Biochemist: Which surface does this antibody cover on Tropheryma whipplei ribosomal protein bS6?

The target sequence: MLGSPLREYELLVSLGSEFEPEAESRVRSLFTPVEPEGVTVKHLDVLGIRKFAYEIKGRNDGVCVVVRFLANAGSIAEIGRQMRLTEDVIRTKLLRVGRK

The starting antibody: VH: EVQLVESGPALVKPTQTLTLTCSFSGFSLSTTGVGVSWIRQPPGKALEWLALIVGTSKGDYITYSSSLKTRLTISKDTSKSQVVLTMTNMDPVDTATYYCARFIINDNLDSFGFDLWGRGTLVTVSS VL: QPVLTQPPSASGTPGQRVTISCSGSSSIIEDNSVSWYQQVPGTAPKLLIYGNDERASGVPDRFSGSKSATSASLAISGLQSEDEADYYCAALEDLLTAIVVFGGGTKLTVL

Folding the sequences together gives this model.
């Protein structure tokens, strides 16, 4: 029938530091394929380059971006799939807003 | 009836590639939040998760155990209701019972489980 | 890598209440739900609890689950001899990556 209900999420994405000038556009592009499904980016902040506590995928830092958005379960999984296609992404963390 | 059945060789020699098939019925992998996972258990030891394939709104999301990802490939054949696991460069330490199980996660993404398991197939790696 | 820690064994006598813990070394328990599995020797695992505290279909209400910030618990009240089995917790490392982590398992003996 219609898709699953939309919920609010927060996604932290770290990209390779070389992508800082394009960080916002690269992160927004992960959401473009799912916007027709009702996914809505509420807020996107580029936090800038941050050092990691330890090396990840050969990197000691990355450009960090935070996104608040509405999505359903299938669209979340698709965003994950899109990230796997690019290899620009060093790490992610996804939280449902208001859960607990 | 909803079920999963594992099939594949009972004996594999070291360095060979293992191919296991999970044949399932009574559900679809195109349903949001539904997938199939492979989990193994060496004799007398703990469960170890290997891989997951689950449908997205536009394709399939696949993920692997971090320690084994270079040796694993999971795929599906929707027309046959099958999921296939391939594991390269087998070693005697890979001797285990291999299970396939249905992965379910709810629409709120706040609960998941493996709610249906195959009976498992024992794979022995020996010369 | 995330690790879920369970005691290797637990025991009780028929009729007693037994708890089995599952603790994480990271935010894995805090941010994500936990599921519990029973494995009778010689058989495949069976889902008992999902979503921290929801019983799977057909699971007696003497099985219950709970979660705090860093730990999850499975409780079995009115312990019966058929409850003798191995028990595993599981969680996702992250909702997006969907990497699954199992605990090391707890062998429950009914004395």
């Amino acid at each position: 029938m219609l898709g699953s209900p939309l919920r609010e999420y927060e996604l932290l994405v770290s990209l390779g530091s070389e992508f800082e000038p394009e960080a916002e556009s690269r992160v927004r592009s992960l959401f473009t394929p799912v916007e027709p499904e009702g996914v809505t980016v509420k807020h996107l902040d580029v936090l800038g380059i941050r050092k990691f506590a330890y090396e990840i995928k050969g990197r000691n830092d990355g450009v960090c971006v935070v996104v608040r958005f509405l999505a359903n379960a299938g669209s979340i999984a698709e965003i994950g799939r899109q990230m796997r296609l690019t290899e620009d992404v060093i790490r992610t963390k996804l939280l449902r807003v208001g859960r607990k | 009836e909803v079920q999963l059945v594992e099939s594949g060789p009972a004996l594999v020699k070291p360095t060979q590639t293992l191919t296991l098939t999970c044949s399932f019925s009574g559900f679809s992998l195109s349903t949001t939040g539904v997938g199939v996972s492979w989990i193994r258990q060496p004799p007398g030891k703990a469960l170890e998760w290997l891989a997951l394939i689950v449908g997205t709104s536009k394709g399939d999301y696949i993920t692997y155990s971090s320690s084994l990802k270079t040796r694993l490939t999971i795929s599906k054949d929707t027309s046959k209701s099958q999921v296939v696991l391939t594991m390269t460069n087998m070693d005697p330490v890979d001797t285990a019972t291999y299970y396939c199980a249905r992965f379910i996660i709810n629409d709120n993404l706040d609960s998941f489980g493996f709610d249906l398991w195959g009976r498992g197939t024992l794979v022995t790696v020996s010369s | 890598q995330p690790v879920l820690t369970q005691p290797p064994s637990a025991s009780g006598t028929p009729g007693q209440r037994v708890t089995i813990s599952c603790s994480g070394s990271s935010s894995i328990i805090e941010d994500n739900s936990v599921s519990w599995y029973q494995q009778v020797p010689g058989t495949a695992p069976k889902l008992l609890i999902y979503g921290n505290d929801e019983r799977a279909s057909g699971v007696p209400d003497r099985f219950s689950g709970s979660k705090s910030a860093t730990s999850a618990s499975l409780a079995i009240s009115g312990l019966q001899s058929e409850d003798e089995a191995d028990y595993y917790c599981a969680a996702l490392e992250d909702l997006l990556t969907a990497i699954v982590v199992f605990g090391g398992g707890t062998k429950l003996t009914v004395l």

Structural biologist: It covers a helix and the neighboring strands, where hydrophobic side chains lie among charged ones. Binder residues are marked heavy or light and numbered sequentially along each chain; all others are the target's. Every structure and binding effect here is computed, with none tested experimentally.

Biochemist: What does heavy Thr56Asn/Asp110Lys do?

Structural biologist: It is expected to reduce affinity sharply, and the pose becomes uncertain. Heavy Thr56 in CDR-H2 had hydrogen-bonded to Glu78, while heavy Asp110 in CDR-H3 paired with Arg96. Lysine could repel that arginine, but either mutation may be responsible.

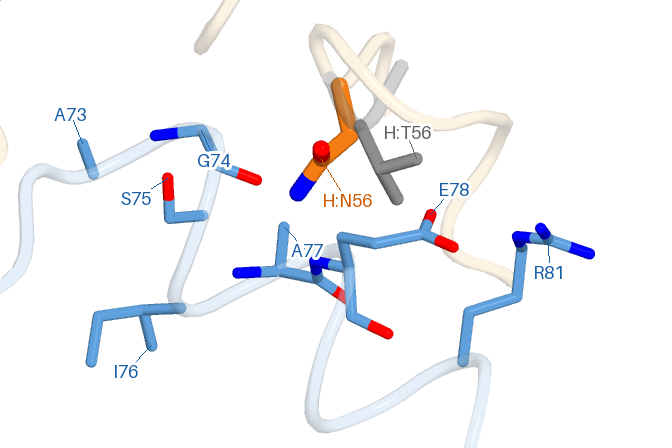
Heavy Thr56Asn overlaid on the earlier pose near Ala77, Glu78 and Arg81, with the old side chain gray, the new orange and target residues blue. Each close-up shows one of several predicted models, with close polar atoms joined by dashes; a bond that most other predictions lack is treated as absent in the text.

Biochemist: And heavy Leu109Phe?

Structural biologist: The predicted effect is positive, making this the current lead. Leucine rested against Tyr9, Ala73 and Ile76; phenylalanine also reaches Ala77 and Leu94. The larger ring probably fills this hydrophobic patch more fully.

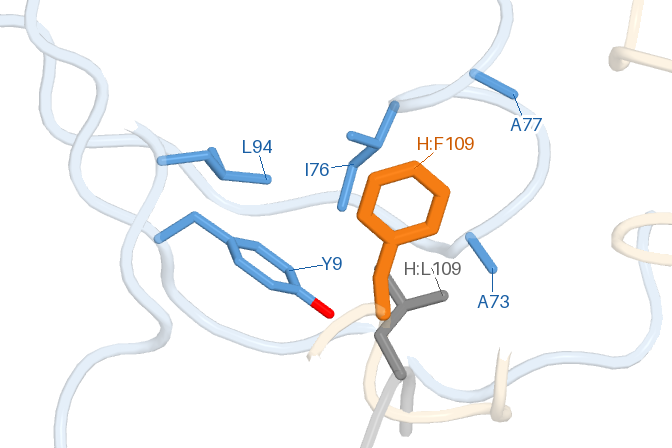
Heavy Leu109Phe with Tyr9, Ala73, Ile76, Ala77 and Leu94.

Biochemist: How about heavy Thr32Phe/Gly55His/Asn108His with light Asp94Glu?

Structural biologist: That falls far behind in the prediction, with no reliable placement. Heavy Thr32 and Gly55 lay by the helix, heavy Asn108 hydrogen-bonded to Arg7 and Tyr9, and light Asp94 to Thr92 and the Leu94 backbone. Every replacement is larger, so crowding is plausible.

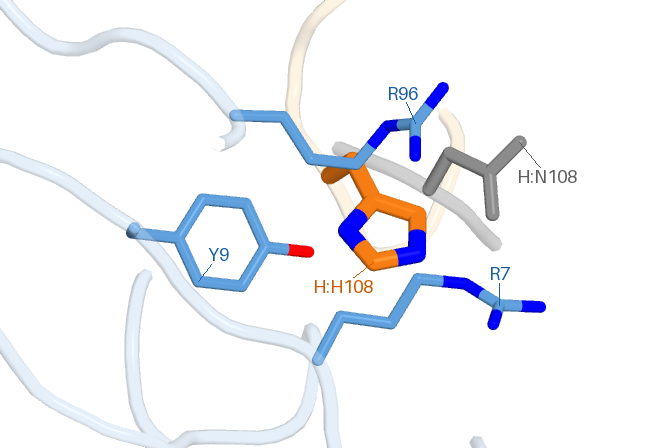
Heavy Asn108His overlaid on the earlier pose beside Arg7, Tyr9 and Arg96.

Biochemist: What follows from heavy Lys58Gly/Asn108Glu/Gly113Asn with light Glu30Gly?

Structural biologist: The set is predicted to boost binding and becomes the current lead, in a shifted pose. Heavy position 58 trades its salt bridge with Glu37 for backbone hydrogen bonds to Glu78 and Arg81. Heavy Glu108 bonds to Arg7 through its backbone, heavy Asn113 makes no lasting contact, and light Gly30 grazes Arg99. Glycine may let CDR-H2 settle against the helix, though no mutation can be credited alone.

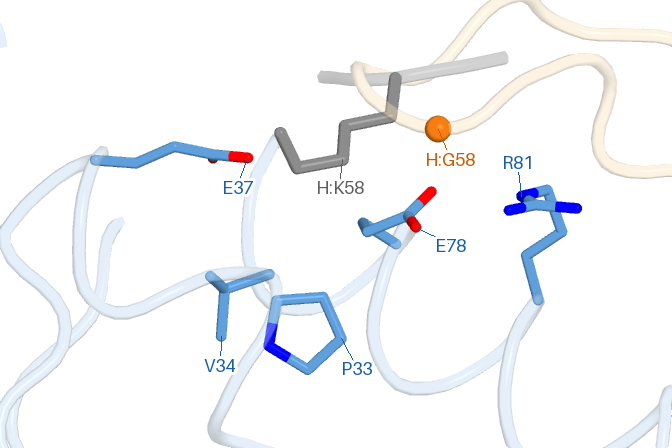
Heavy Lys58Gly with Pro33, Glu37, Glu78 and Arg81.

Biochemist: And heavy Gly58Lys/Ile105Leu?

Structural biologist: It is less likely to bind, by the model. Lysine regains Pro33 but not the Glu37 salt bridge, and the backbone bonds to Glu78 and Arg81 disappear. Heavy Leu105 meets Ala73 as isoleucine did, so the lysine seems the likelier cause.

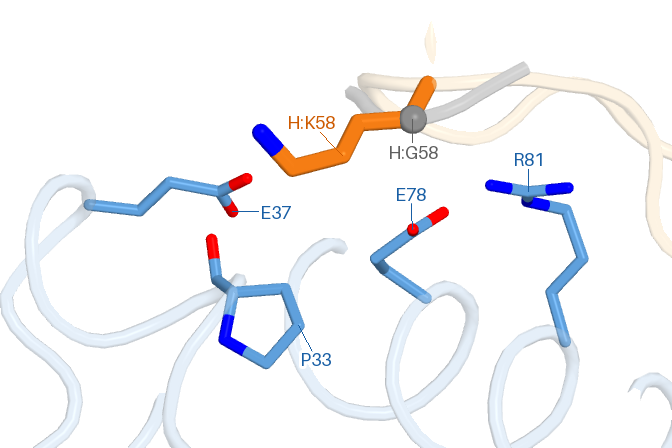
Heavy Gly58Lys beside Pro33, Glu37, Glu78 and Arg81.

Biochemist: What about light Asn52Asp/Ala98Leu?

Structural biologist: This pair comes out ahead in the prediction and is carried forward. Light Asp52 in CDR-L2 has no consistent contact in this structure, and light Leu98 in CDR-L3 only brushes Ala77. The benefit may be indirect: heavy Asp110 leaves Arg96 and settles against Asn72 and Ala73.

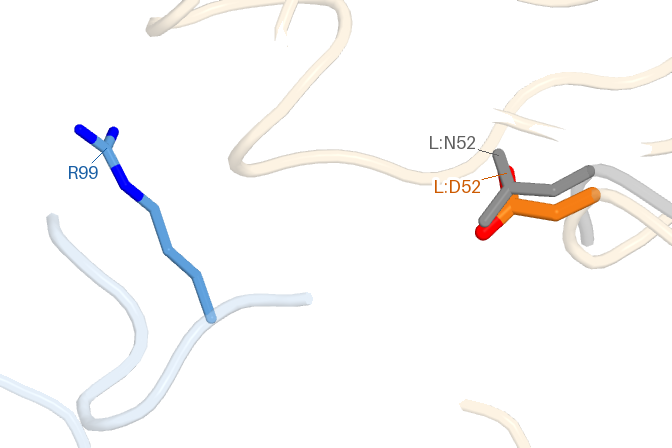
Light Asn52Asp with Arg99.

Biochemist: What happens with heavy Asp110Asn?

Structural biologist: The predicted effect is strongly negative. Asparagine keeps a hydrogen bond to Tyr9 but loses the aspartate's salt bridge with Arg7 and its hold on Asn72 and Ala73. Since the two are similar in size, the negative charge appears to anchor this loop.

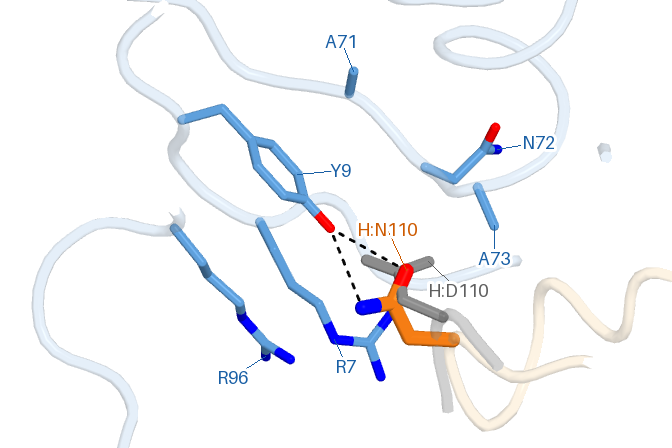
Heavy Asp110Asn among Arg7, Tyr9, Asn72 and Ala73.

Biochemist: And heavy Ser57Asp?

Structural biologist: It is predicted to diminish binding greatly, leaving the pose in doubt. Serine hydrogen-bonded to Glu37. Aspartate would replace that donor with a negative charge near both Glu37 and Glu78, which probably repel it.

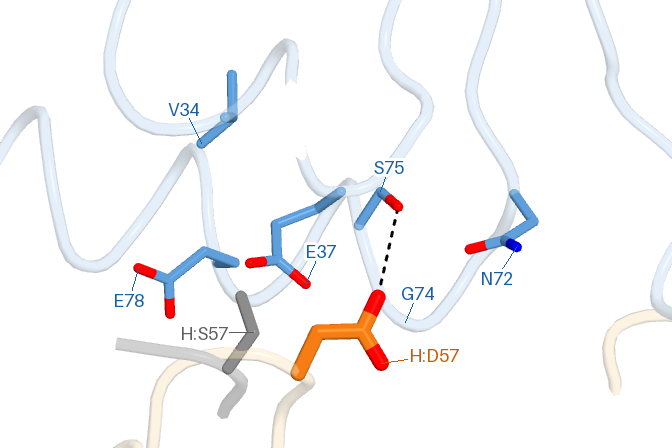
Heavy Ser57Asp near Glu37, Gly74 and Glu78.

Biochemist: How does heavy Gly55Ser/Phe109Leu fare?

Structural biologist: It is expected to enhance affinity and takes over as the current lead. Heavy Ser55 holds no target residue. In the shifted pose, heavy Phe109 had left its hydrophobic patch and only skimmed Arg7 and Arg96, so the ring may have become dispensable; leucine just grazes Arg7. Light Asp94 gains contact with Leu94, and light Leu96 exchanges Leu94 for Thr92, but these changes hardly explain the gain.

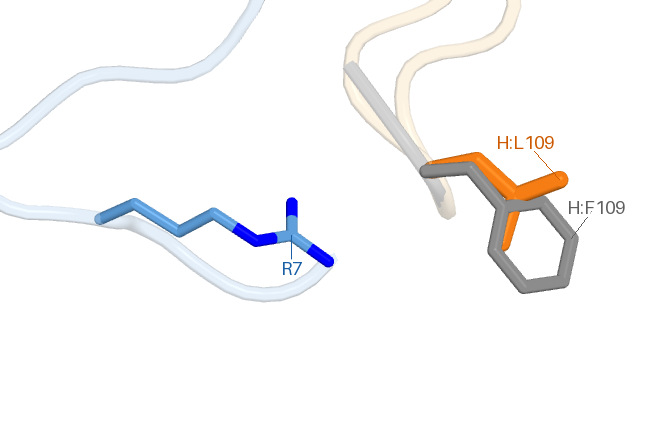
Heavy Phe109Leu beside Arg7.

Biochemist: What does light Gly30Asp do?

Structural biologist: Predicted binding is essentially unchanged, so glycine stays. This CDR-L1 position goes from grazing Arg99 to forming a backbone hydrogen bond with it, but the new carboxylate makes no salt bridge.

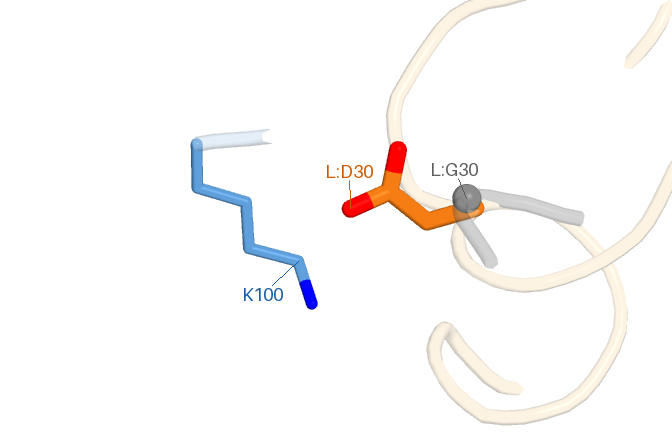
Light Gly30Asp with Lys100.

Biochemist: And heavy Gly58Thr?

Structural biologist: It is much less likely to bind, by the model. Threonine keeps the backbone bonds to Glu78 and Arg81 and adds side-chain bonds to both. However, heavy Tyr61 loses Ala77, and light Asp52 loses a salt bridge it makes with Arg99 in the current lead. A side chain here may nudge the whole antibody out of position.

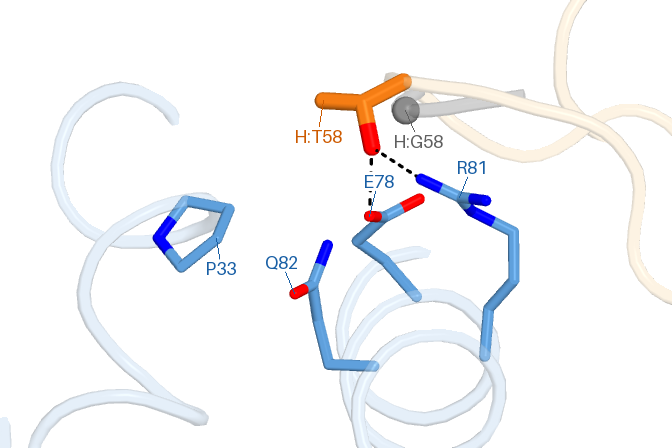
Heavy Gly58Thr with Pro33, Glu78, Arg81 and Gln82.

Biochemist: What about heavy Ile105Tyr?

Structural biologist: The prediction puts it far behind, without a trustworthy pose. Isoleucine sat against Ala73 in the helix. Leucine also made that contact, but an aromatic ring may be too bulky.

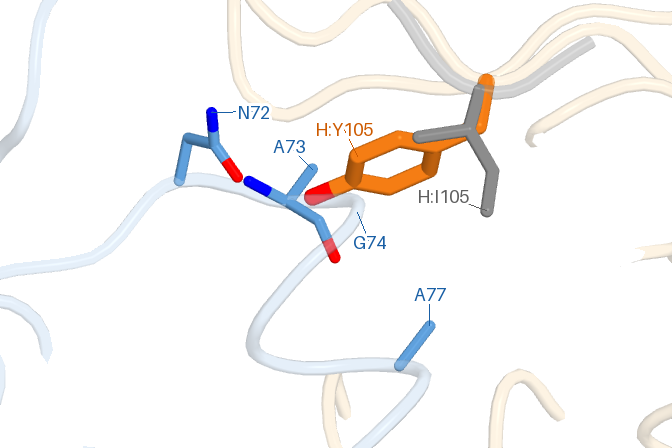
Heavy Ile105Tyr overlaid on the earlier pose near Asn72, Ala73, Gly74 and Ala77.

Biochemist: And heavy Asn106Ser/Asp107Glu?

Structural biologist: Together they are expected to reduce affinity substantially. Heavy position 106 loses a faint touch on Ala73. Heavy Glu107 keeps the aspartate's contacts with Asn72 and Gly74 and adds Ser4, Arg7 and Ala73. Meanwhile heavy Asp110 gives up Asn72 and Ala73 and pairs with Arg96, so the longer side chain may be displacing a more valuable neighbor.

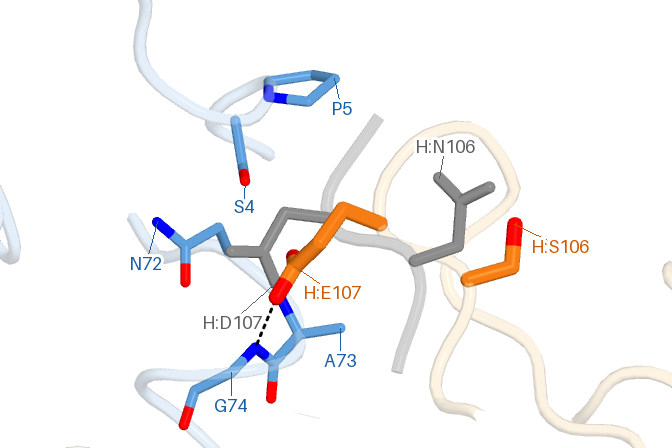
Heavy Asn106Ser/Asp107Glu with Ser4, Pro5, Asn72, Ala73 and Gly74.

Biochemist: What comes of heavy Gly58Met/Tyr61Ala/Leu109Phe with light Asn32Tyr?

Structural biologist: The predicted effect is heavily negative. Heavy Met58 adds packing against Pro33 and Glu78, but heavy Ala61 retains only Arg81, where tyrosine also covered Ala77, Gly80 and Arg84. Heavy Phe109 and light Tyr32 remain peripheral, and heavy Asp110 again shifts toward Arg96. Losing the tyrosine is a plausible cost, though this trial cannot isolate it.

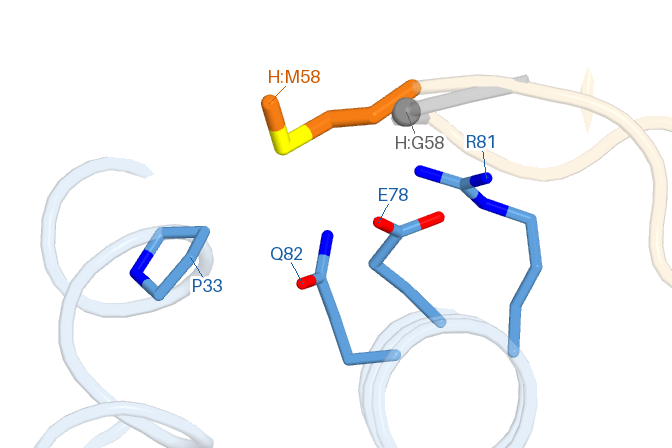
Heavy Gly58Met beside Pro33, Glu78, Arg81 and Gln82.

Biochemist: And light Ser33Ala?

Structural biologist: It comes out level in the prediction and is not kept. Serine only brushed Arg99 and alanine makes no lasting contact, suggesting the hydroxyl contributes little.

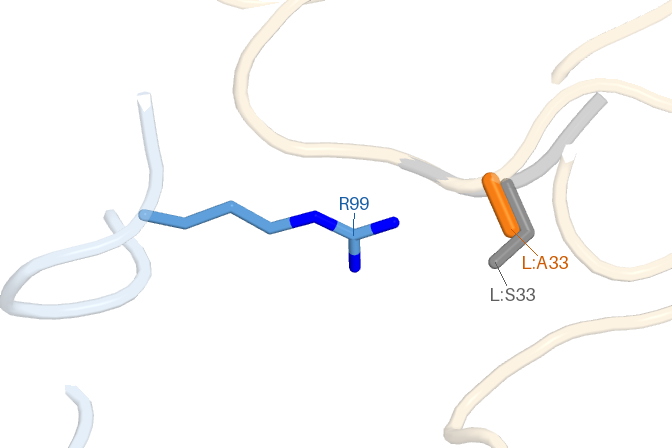
Light Ser33Ala near Arg99.

Biochemist: Which design is best overall?

Structural biologist: The one carrying heavy Gly55Ser/Lys58Gly/Asn108Glu/Gly113Asn and light Glu30Gly/Asn52Asp/Ala98Leu, with heavy position 109 back at leucine. It is predicted to bind far better than the start, and its interface is modeled with confidence.

Its sequences are: VH: EVQLVESGPALVKPTQTLTLTCSFSGFSLSTTGVGVSWIRQPPGKALEWLALIVSTSGGDYITYSSSLKTRLTISKDTSKSQVVLTMTNMDPVDTATYYCARFIINDELDSFNFDLWGRGTLVTVSS VL: QPVLTQPPSASGTPGQRVTISCSGSSSIIGDNSVSWYQQVPGTAPKLLIYGDDERASGVPDRFSGSKSATSASLAISGLQSEDEADYYCAALEDLLTLIVVFGGGTKLTVL

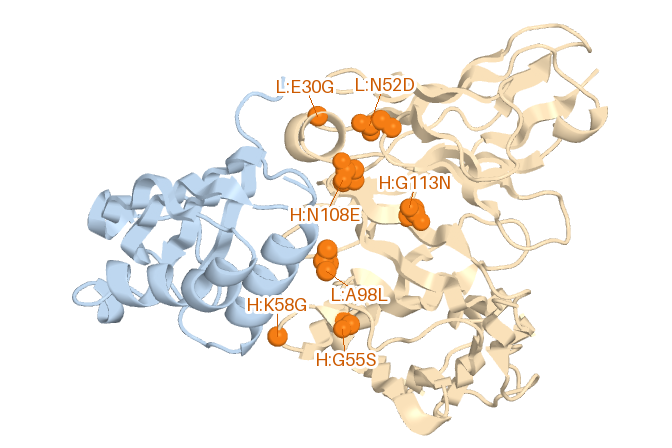
The final complex, with the target pale blue, the binder pale orange and side chains that differ from the start as orange spheres.

Biochemist: So what does this target want from a binder?

Structural biologist: Along the helix, the predictions favor small hydrogen-bond donors at heavy 56 and 57 for Glu78 and Glu37, glycine at heavy 58, and an aromatic heavy Tyr61 spanning Ala77 to Arg84. In CDR-H3 they favor an aliphatic residue at heavy 105 against Ala73, a short aspartate at heavy 107, and especially the charge of heavy Asp110 beside Arg7. Light Leu95 and Leu96 cover the hydrophobic patch around Tyr9, Ile76 and Met83, while light Asp52 pairs with Arg99, although those positions were never varied alone.

The predictions disfavor an acid facing Glu37, a neutralized heavy Asp110, and extra bulk at heavy 58 or 105. Added local contacts appear to be a poor trade when they loosen the rest of the interface.